# Side-chain changes in a minibinder against a sensory transduction regulator

The starting design is a helical minibinder of 81 residues that lies across the β-strands of its target, a sensory transduction regulator from Pseudonardiales-order bacteria (Pseudonocardiales).

Target sequence: MAGWDDLVSYVRMRYEVMRQREGELWFNLSTTGERTQLVVVRQVTGEDGHPWAQIASPVARVADIDLARLLDLAAESVVGGVAATDGVAVFRHSIPLEDSNLSAFERPFRLVVEFADRLEEQLTGTDVH

Starting design: HQTVESFIHKLRLFFIYFIGPDGESEQSILLLKDDEFMAEVKKELFARLKAMGIDEDNPKNYNAITRVFFKVADKLLAERQ

Predicted starting complex, target first:
């Protein structure tokens, strides 16, 4: 993968992009069953000074969930981690743009989306289905 | 079981997260957190959905609703610049 533009070209052939801004792609993807989950991919400069694709999906407002339980549940995922920004808990994973092939993006991309959706459902207690 | 209102709330939270530190003014973040501004966004959104014949109660339309939401929000934020 030779950078952000190659990633954009790849994902536009496979997914419907809901919004594109410079260095930023928004998606609303189908998850297990009949649910959907929002996810953004952003180009960011890492602490190493190199470009990364950051995949992020919101879980819930921090104020609405048990953070200790969030950490316990997040430990079950082989990818990603949780962070809070502006009071929103997000599940996110970053991939180097210069050293990764496109399958190295797509697998974490799908896993972040599915897992964030599951975390939201489990932590908000939204239903019995 | 997701309502259109709960879906828009998710969109609002997402927008706040990605407007915040990396791309938009502090004013835009404050507007998205303002319930009166968001009421204006929703009013325009639903007016456009009605004009387009989009049934907001059908989850199959949520991709279309998402696209219209971003167009409306981006327009209204830009008008406040």
């Amino acid at each position: 993968m030779a950078g952000w533009d190659d990633l954009v070209s790849y994902v536009r052939m496979r997914y419907e992009v809901m919004r594109q801004r410079e260095g930023e792609l928004w998606f609303n993807l189908s998850t297990t069953g009949e649910r959907t989950q929002l996810v953004v991919v952003r180009q960011v400069t890492g602490e190493d000074g190199h470009p990364w694709a950051q995949i992020a999906s919101p879980v819930a407002r921090v104020a609405d969930i048990d953070l200790a339980r969030l950490l316990d549940l997040a430990a079950e995922s082989v990818v990603g981690g949780v962070a809070a920004t502006d009071g929103v808990a997000v599940f996110r994973h970053s991939i180097p743009l210069e050293d990764s092939n496109l399958s190295a993006f797509e697998r974490p991309f799908r896993l972040v989306v599915e897992f964030a959706d599951r975390l939201e459902e489990q932590l908000t207690g939204t239903d019995v289905h | 079981h997701q309502t259109v209102e709960s879906f828009i709330h998710k969109l609002r939270l997402f927008f706040i997260y990605f407007i915040g530190p990396d791309g938009e003014s502090e004013q835009s973040i404050l507007l998205l957190k303002d319930d009166e501004f968001m009421a204006e966004v929703k009013k325009e959104l639903f007016a456009r959905l009605k004009a387009m014949g989009i049934d907001e109660d059908n989850p199959k339309n949520y991709n279309a609703i998402t696209r219209v939401f971003f167009k409306v929000a981006d327009k209204l934020l830009a008008e406040r610049q």

Helix 1 of the binder supplies most of the interface. Its L11, F14, F15 and F18 cover a largely hydrophobic surface that includes target W26, L38, V40 and P58, while its L13 and Y17 reach target V88 and V90. Helix 4 rests alongside, over target M18 and R19, and salt bridges ring the site.

All structures and outcomes here are computed predictions, untested by experiment. Each mutant is made from, and compared with, the best design so far, called the template.

## F70I

The F70I mutant is a better predicted binder and becomes the template. In helix 4, the phenylalanine lies against target R19 and W26. Isoleucine keeps both neighbors and adds target M18, so the shorter, branched side chain may fit this patch more closely. Helix 1 also adjusts, losing some contacts while binder F7 gains target L38 and binder I16 gains target V88.

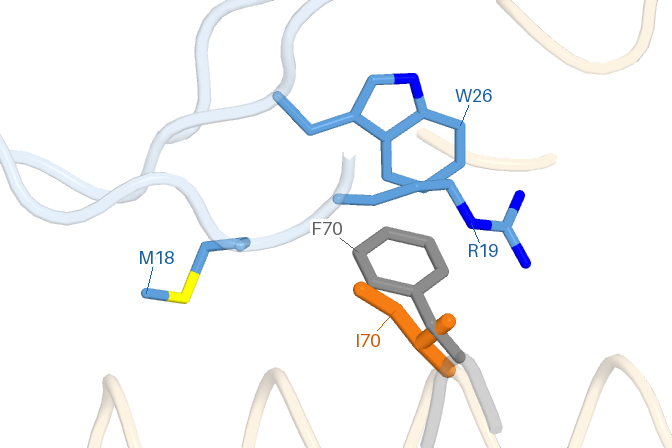
F70I beside target M18, R19 and W26, with the old side chain in gray, the new one in orange and target residues in blue. Here and below, any dashes link polar atoms that lie close in one sampled model; only those that persist from model to model count as bonds in the text.

## R67K

Predicted binding is essentially unchanged by R67K, and the template keeps arginine. Either side chain extends from helix 4 to form a salt bridge with target E16 and touch target M18. A positive charge on a long, flexible stem seems to serve in both forms.

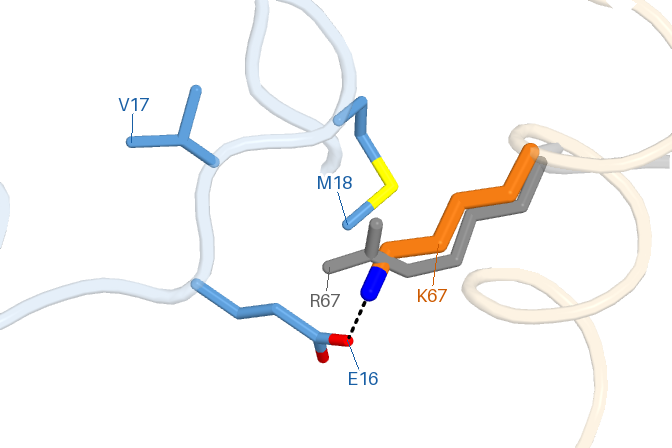
R67K with target E16, V17 and M18.

## L13E

L13E weakens predicted binding and is not kept. The helix 1 leucine sits against target A60, R61 and V88. Glutamate still reaches the last two, but loses A60 and forms no salt bridge with R61. The likely cost is a charge placed on a partly nonpolar surface without compensation, which shows that a nearby arginine does not guarantee an ion pair.

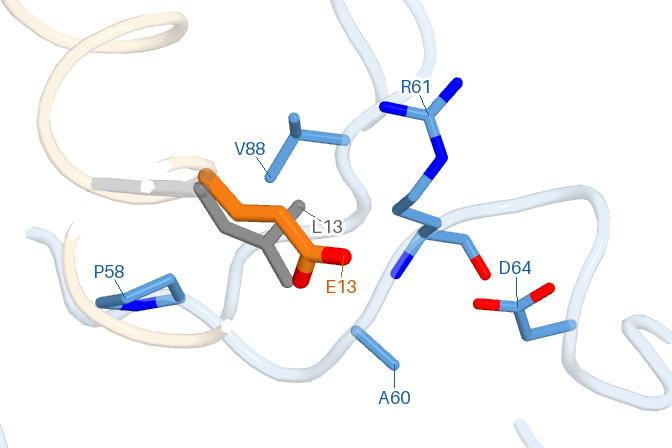
L13E with target P58, A60, R61, D64 and V88.

## P21E

With P21E, predicted binding is stronger, and the mutation is carried forward. The proline, near the end of helix 1, has no consistent target partner. Glutamate forms a salt bridge with target R42 and a hydrogen bond with target T85. These interactions probably outweigh the loss of a hydrogen bond from the backbone of binder F18 to target R42.

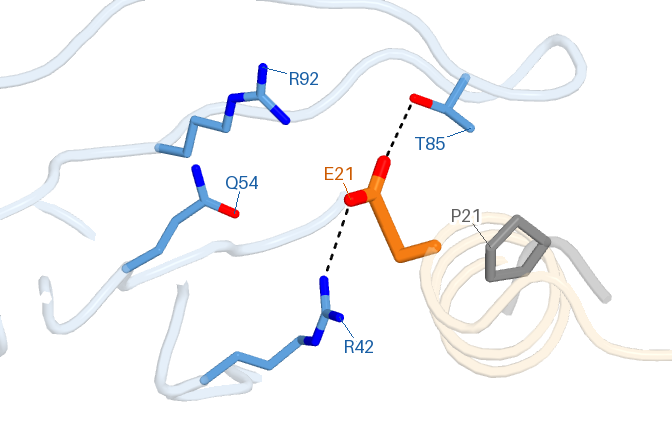
P21E with target R42, Q54, T85 and R92, the old binder superimposed on the new pose.

## E24Q

The E24Q mutant is about level with the template in predicted binding, so the glutamate stays. Binder E24, in a loop, pairs with target R21, whereas glutamine makes no lasting contact. Meanwhile binder E21 gains a salt bridge with target R92. Either the loop's ion pair contributes little or the new one offsets its loss.

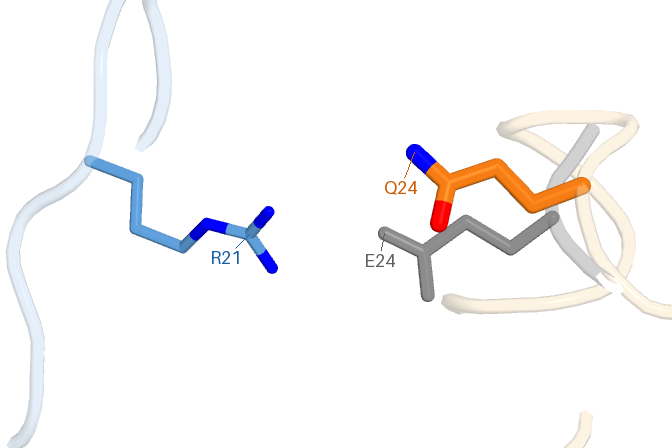
Binder mutation E24Q with target R21.

## L11G

L11G gives a far poorer predicted binder and is discarded. The leucine projects from the middle of helix 1 onto target L38, and with glycine there the binder cannot be placed reliably on the target. Glycine removes the hydrophobic side chain and tends to destabilize helices, and either effect could be responsible.

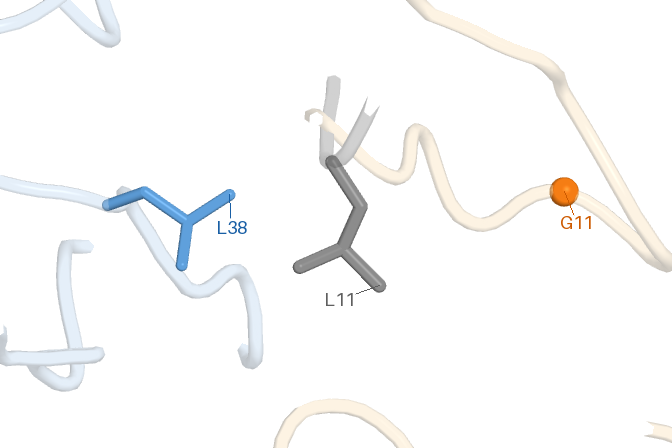
L11G with target L38, the mutant superimposed on the template's pose.

## L11D

Predicted binding is far weaker with L11D, and leucine is retained. Again no dependable bound arrangement emerges, so there are no new contacts to interpret. Aspartate would bring a charge up to the nonpolar target L38, and it is also a poor helix former. Both mutants at this position suggest a need for a hydrophobic residue that supports the helix.

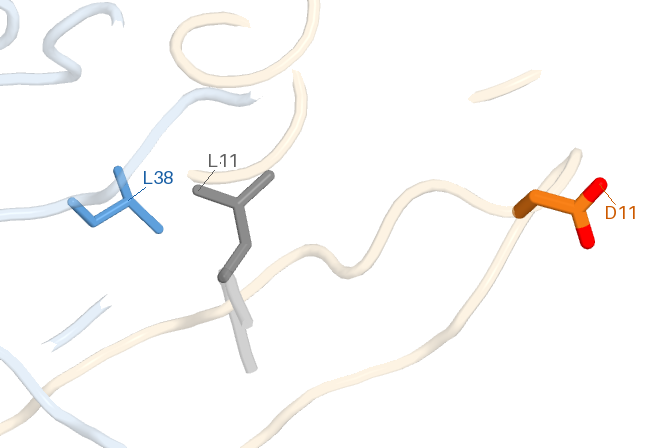
L11D with target L38, the mutant overlaid on the template's pose.

## F15P

The F15P mutant is a much poorer predicted binder and is dropped. Phenylalanine rests against target W26, which proline only grazes. Proline also lacks the backbone amide hydrogen needed for helical hydrogen bonding, so it may distort helix 1. Consistent with a wider disturbance, binder F7 loses target L38 and binder K33 loses its hydrogen bond to the backbone of target D86.

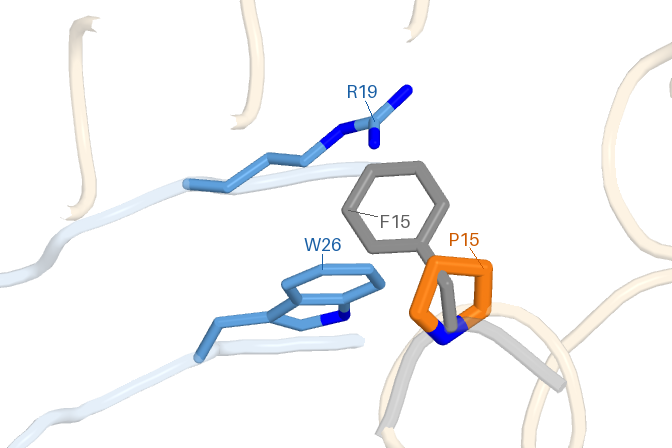
F15P with target R19 and W26.

## H9E

H9E makes little difference to predicted binding and is not adopted. The histidine in helix 1 only brushes target R61 and D64, while glutamate forms a salt bridge with R61. However, binder R12 now lies close to that same arginine. Repulsion between them may cancel the gain, or an ion pair at the edge of the site may simply be worth little.

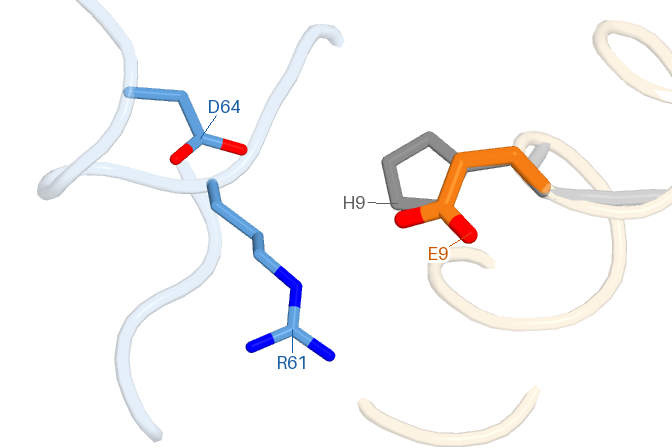
H9E with target R61 and D64.

## D22T

D22T produces a far better predicted binder, which becomes the template. At the end of helix 1, aspartate forms a salt bridge with target R42 but also sits near the negative charge of target E24. Threonine stays in contact with R42 without carrying a charge. In addition, binder E21 gains a salt bridge with target R92, and binder Y17 reaches target V88.

Relief of charge repulsion is a plausible cause, although it is incomplete, because the binder's own E24 now approaches target E24. A salt bridge is best judged together with the other charges around it.

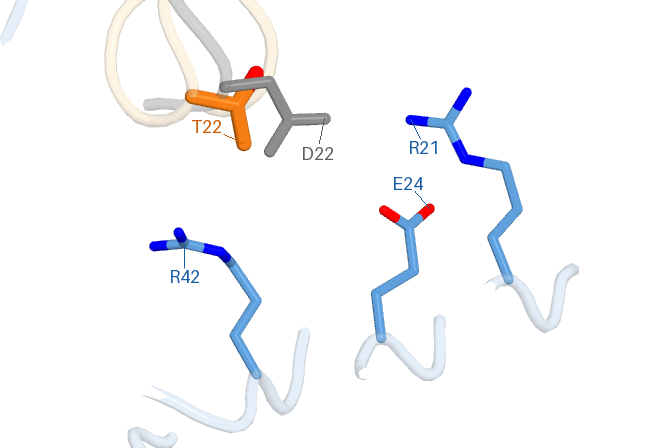
D22T with target R21, E24 and R42.

## I70E

With I70E, predicted binding is much weaker, so isoleucine stays. Glutamate exchanges close packing against target M18, R19 and W26 for salt bridges with target R19 and R21. Elsewhere, binder F18 loses target V40, and binder E24 loses its pairing with target R21. The new ion pairs apparently cannot replace nonpolar coverage of the methionine and tryptophan.

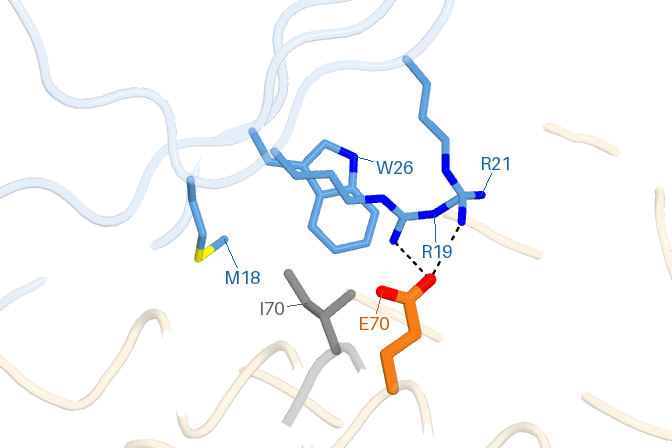
I70E with target M18, R19, R21 and W26.

## T66F

The T66F mutant is a comparable predicted binder, and the template is unchanged. Threonine in helix 4 touches target M18, and phenylalanine extends that reach to target W26, N28 and L38. Yet binder I70 loses target M18, and binder K10 loses its polar links to target Q37 and D117. The larger ring seems to redistribute contacts without a net benefit.

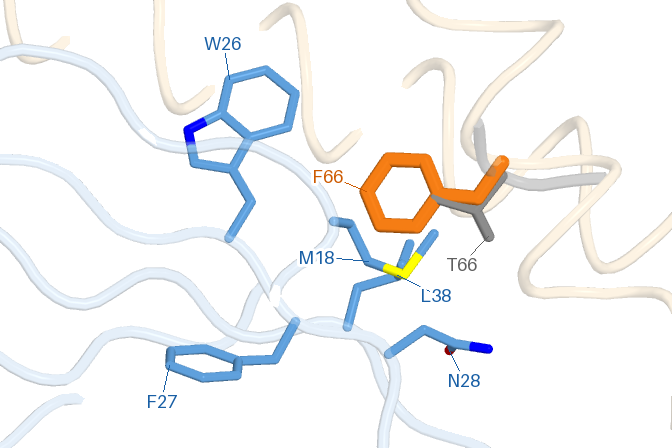
T66F with target M18, W26, F27, N28 and L38.

## F7D

Predicted binding holds roughly steady with F7D, which is not carried forward. The phenylalanine, early in helix 1, lies against target N28 and L38, while aspartate finds no regular partner. Polar contacts shift elsewhere, with binder T66 gaining target N28 and binder K10 losing target Q37 and D117. The ring appears dispensable, in contrast to binder L11, although both touch target L38.

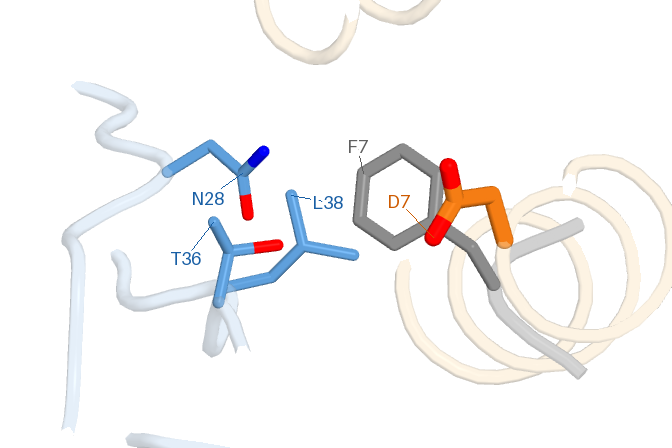
F7D with target N28, T36 and L38.

## G20A

G20A leaves predicted binding about where it was, and glycine remains. Alanine's methyl group turns a glancing approach from helix 1 to target T85 and D86 into a contact with D86. There seems to be room for it, but a small nonpolar contact with a charged loop residue probably adds little.

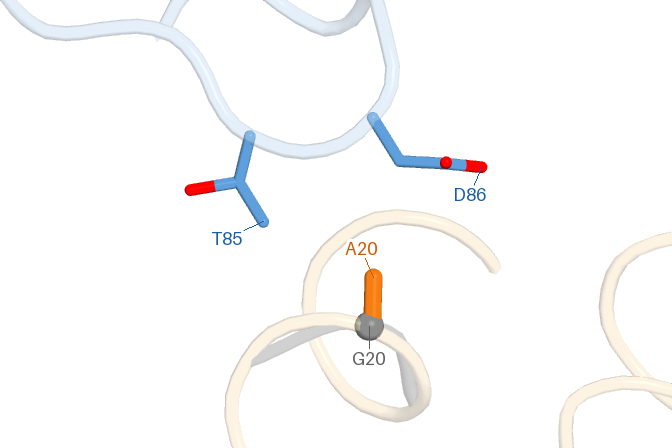
G20A with target T85 and D86.

## F7W

The F7W mutant is a poorer predicted binder and is set aside. Tryptophan keeps the contacts with target N28 and L38 and adds target T36, while binder K10 loses its salt bridge to target D117 and its packing against target E120. Those same losses accompany R67K without penalty, so the contacts alone do not explain the result. The bulkier ring may be harder to accommodate here.

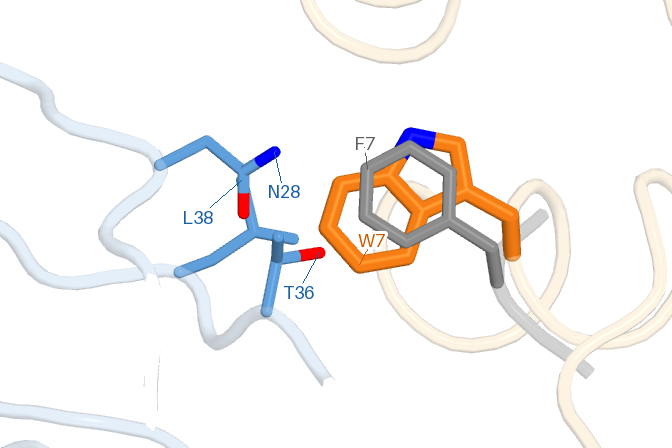
F7W with target N28, T36 and L38.

## F14L

F14L strengthens predicted binding and enters the template. At the center of the helix 1 interface, leucine retains target W26, L38, V40 and P58, giving up only V39. Binder Y17 loses target P58 but gains a hydrogen bond to target R92, and binder Q2 and H9 meet target R35 and R61, respectively. The smaller side chain may let the helix settle more favorably while still covering the hydrophobic surface.

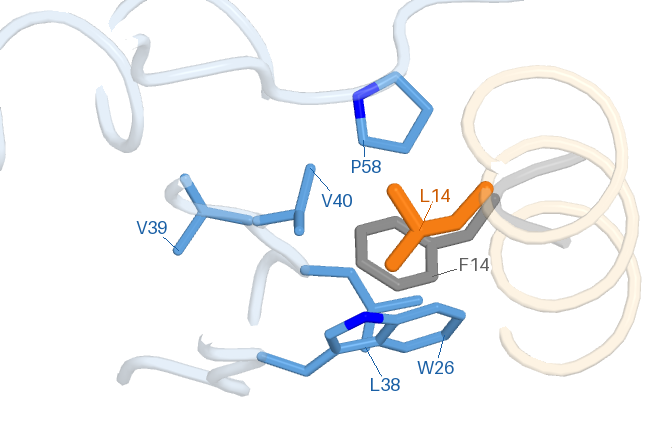
F14L with target W26, L38, V39, V40 and P58.

## F7L

With F7L, predicted binding is much the same, and the template keeps phenylalanine. Leucine only skims target N28, T36 and L38, where the ring makes firmer contact with N28 and L38. Together with the aspartate and tryptophan mutants, this suggests that the position tolerates a smaller side chain more readily than a larger one.

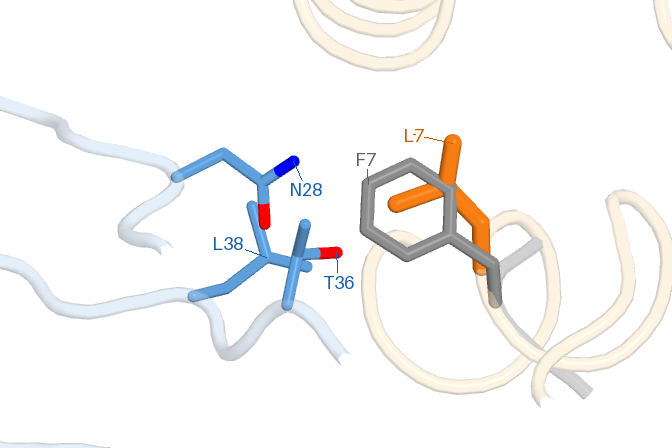
F7L with target N28, T36 and L38.

## The final design: F14L/P21E/D22T/F70I

The best design of the series carries F14L/P21E/D22T/F70I. It is a far better predicted binder than the starting design, and its interface is modelled with confidence.

Final design: HQTVESFIHKLRLLFIYFIGETGESEQSILLLKDDEFMAEVKKELFARLKAMGIDEDNPKNYNAITRVFIKVADKLLAERQ

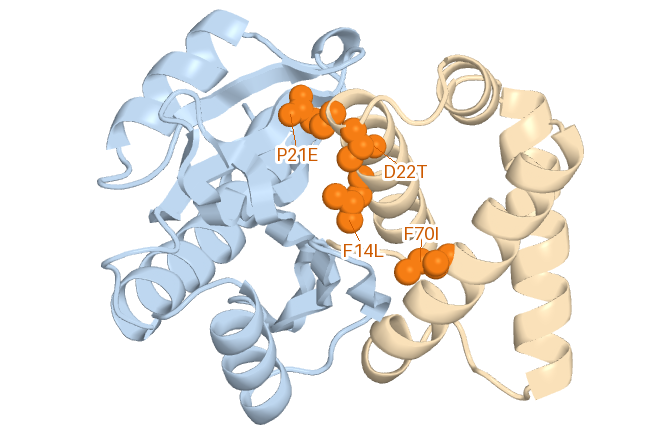
The whole final complex, with the target in pale blue, the binder in pale orange and the side chains of F14L/P21E/D22T/F70I as orange spheres.

## What this target wants from a binder

The predictions favor a hydrophobic helix face over target W26, L38, V40 and P58, supplied by binder L11, L14, F15 and F18, although F18 is not varied here. Binder L13 extends the nonpolar contact to target A60 and V88, and binder I70 covers target M18 and W26. At binder positions 14 and 70, medium-sized aliphatic side chains are preferred to phenylalanine.

At the rim, the predictions favor glutamate at binder position 21, within reach of target R42, T85 and R92, next to a neutral threonine at position 22. Binder positions 9, 20, 24, 66 and 67 each accept the substitution tried with little predicted effect, and position 7 accepts smaller residues.

The changes to avoid, according to the predictions, are acidic side chains at binder positions 11, 13 and 70, aspartate at 22, glycine at 11, proline at 15 and tryptophan at 7. Added salt bridges are not expected to make up for lost hydrophobic packing.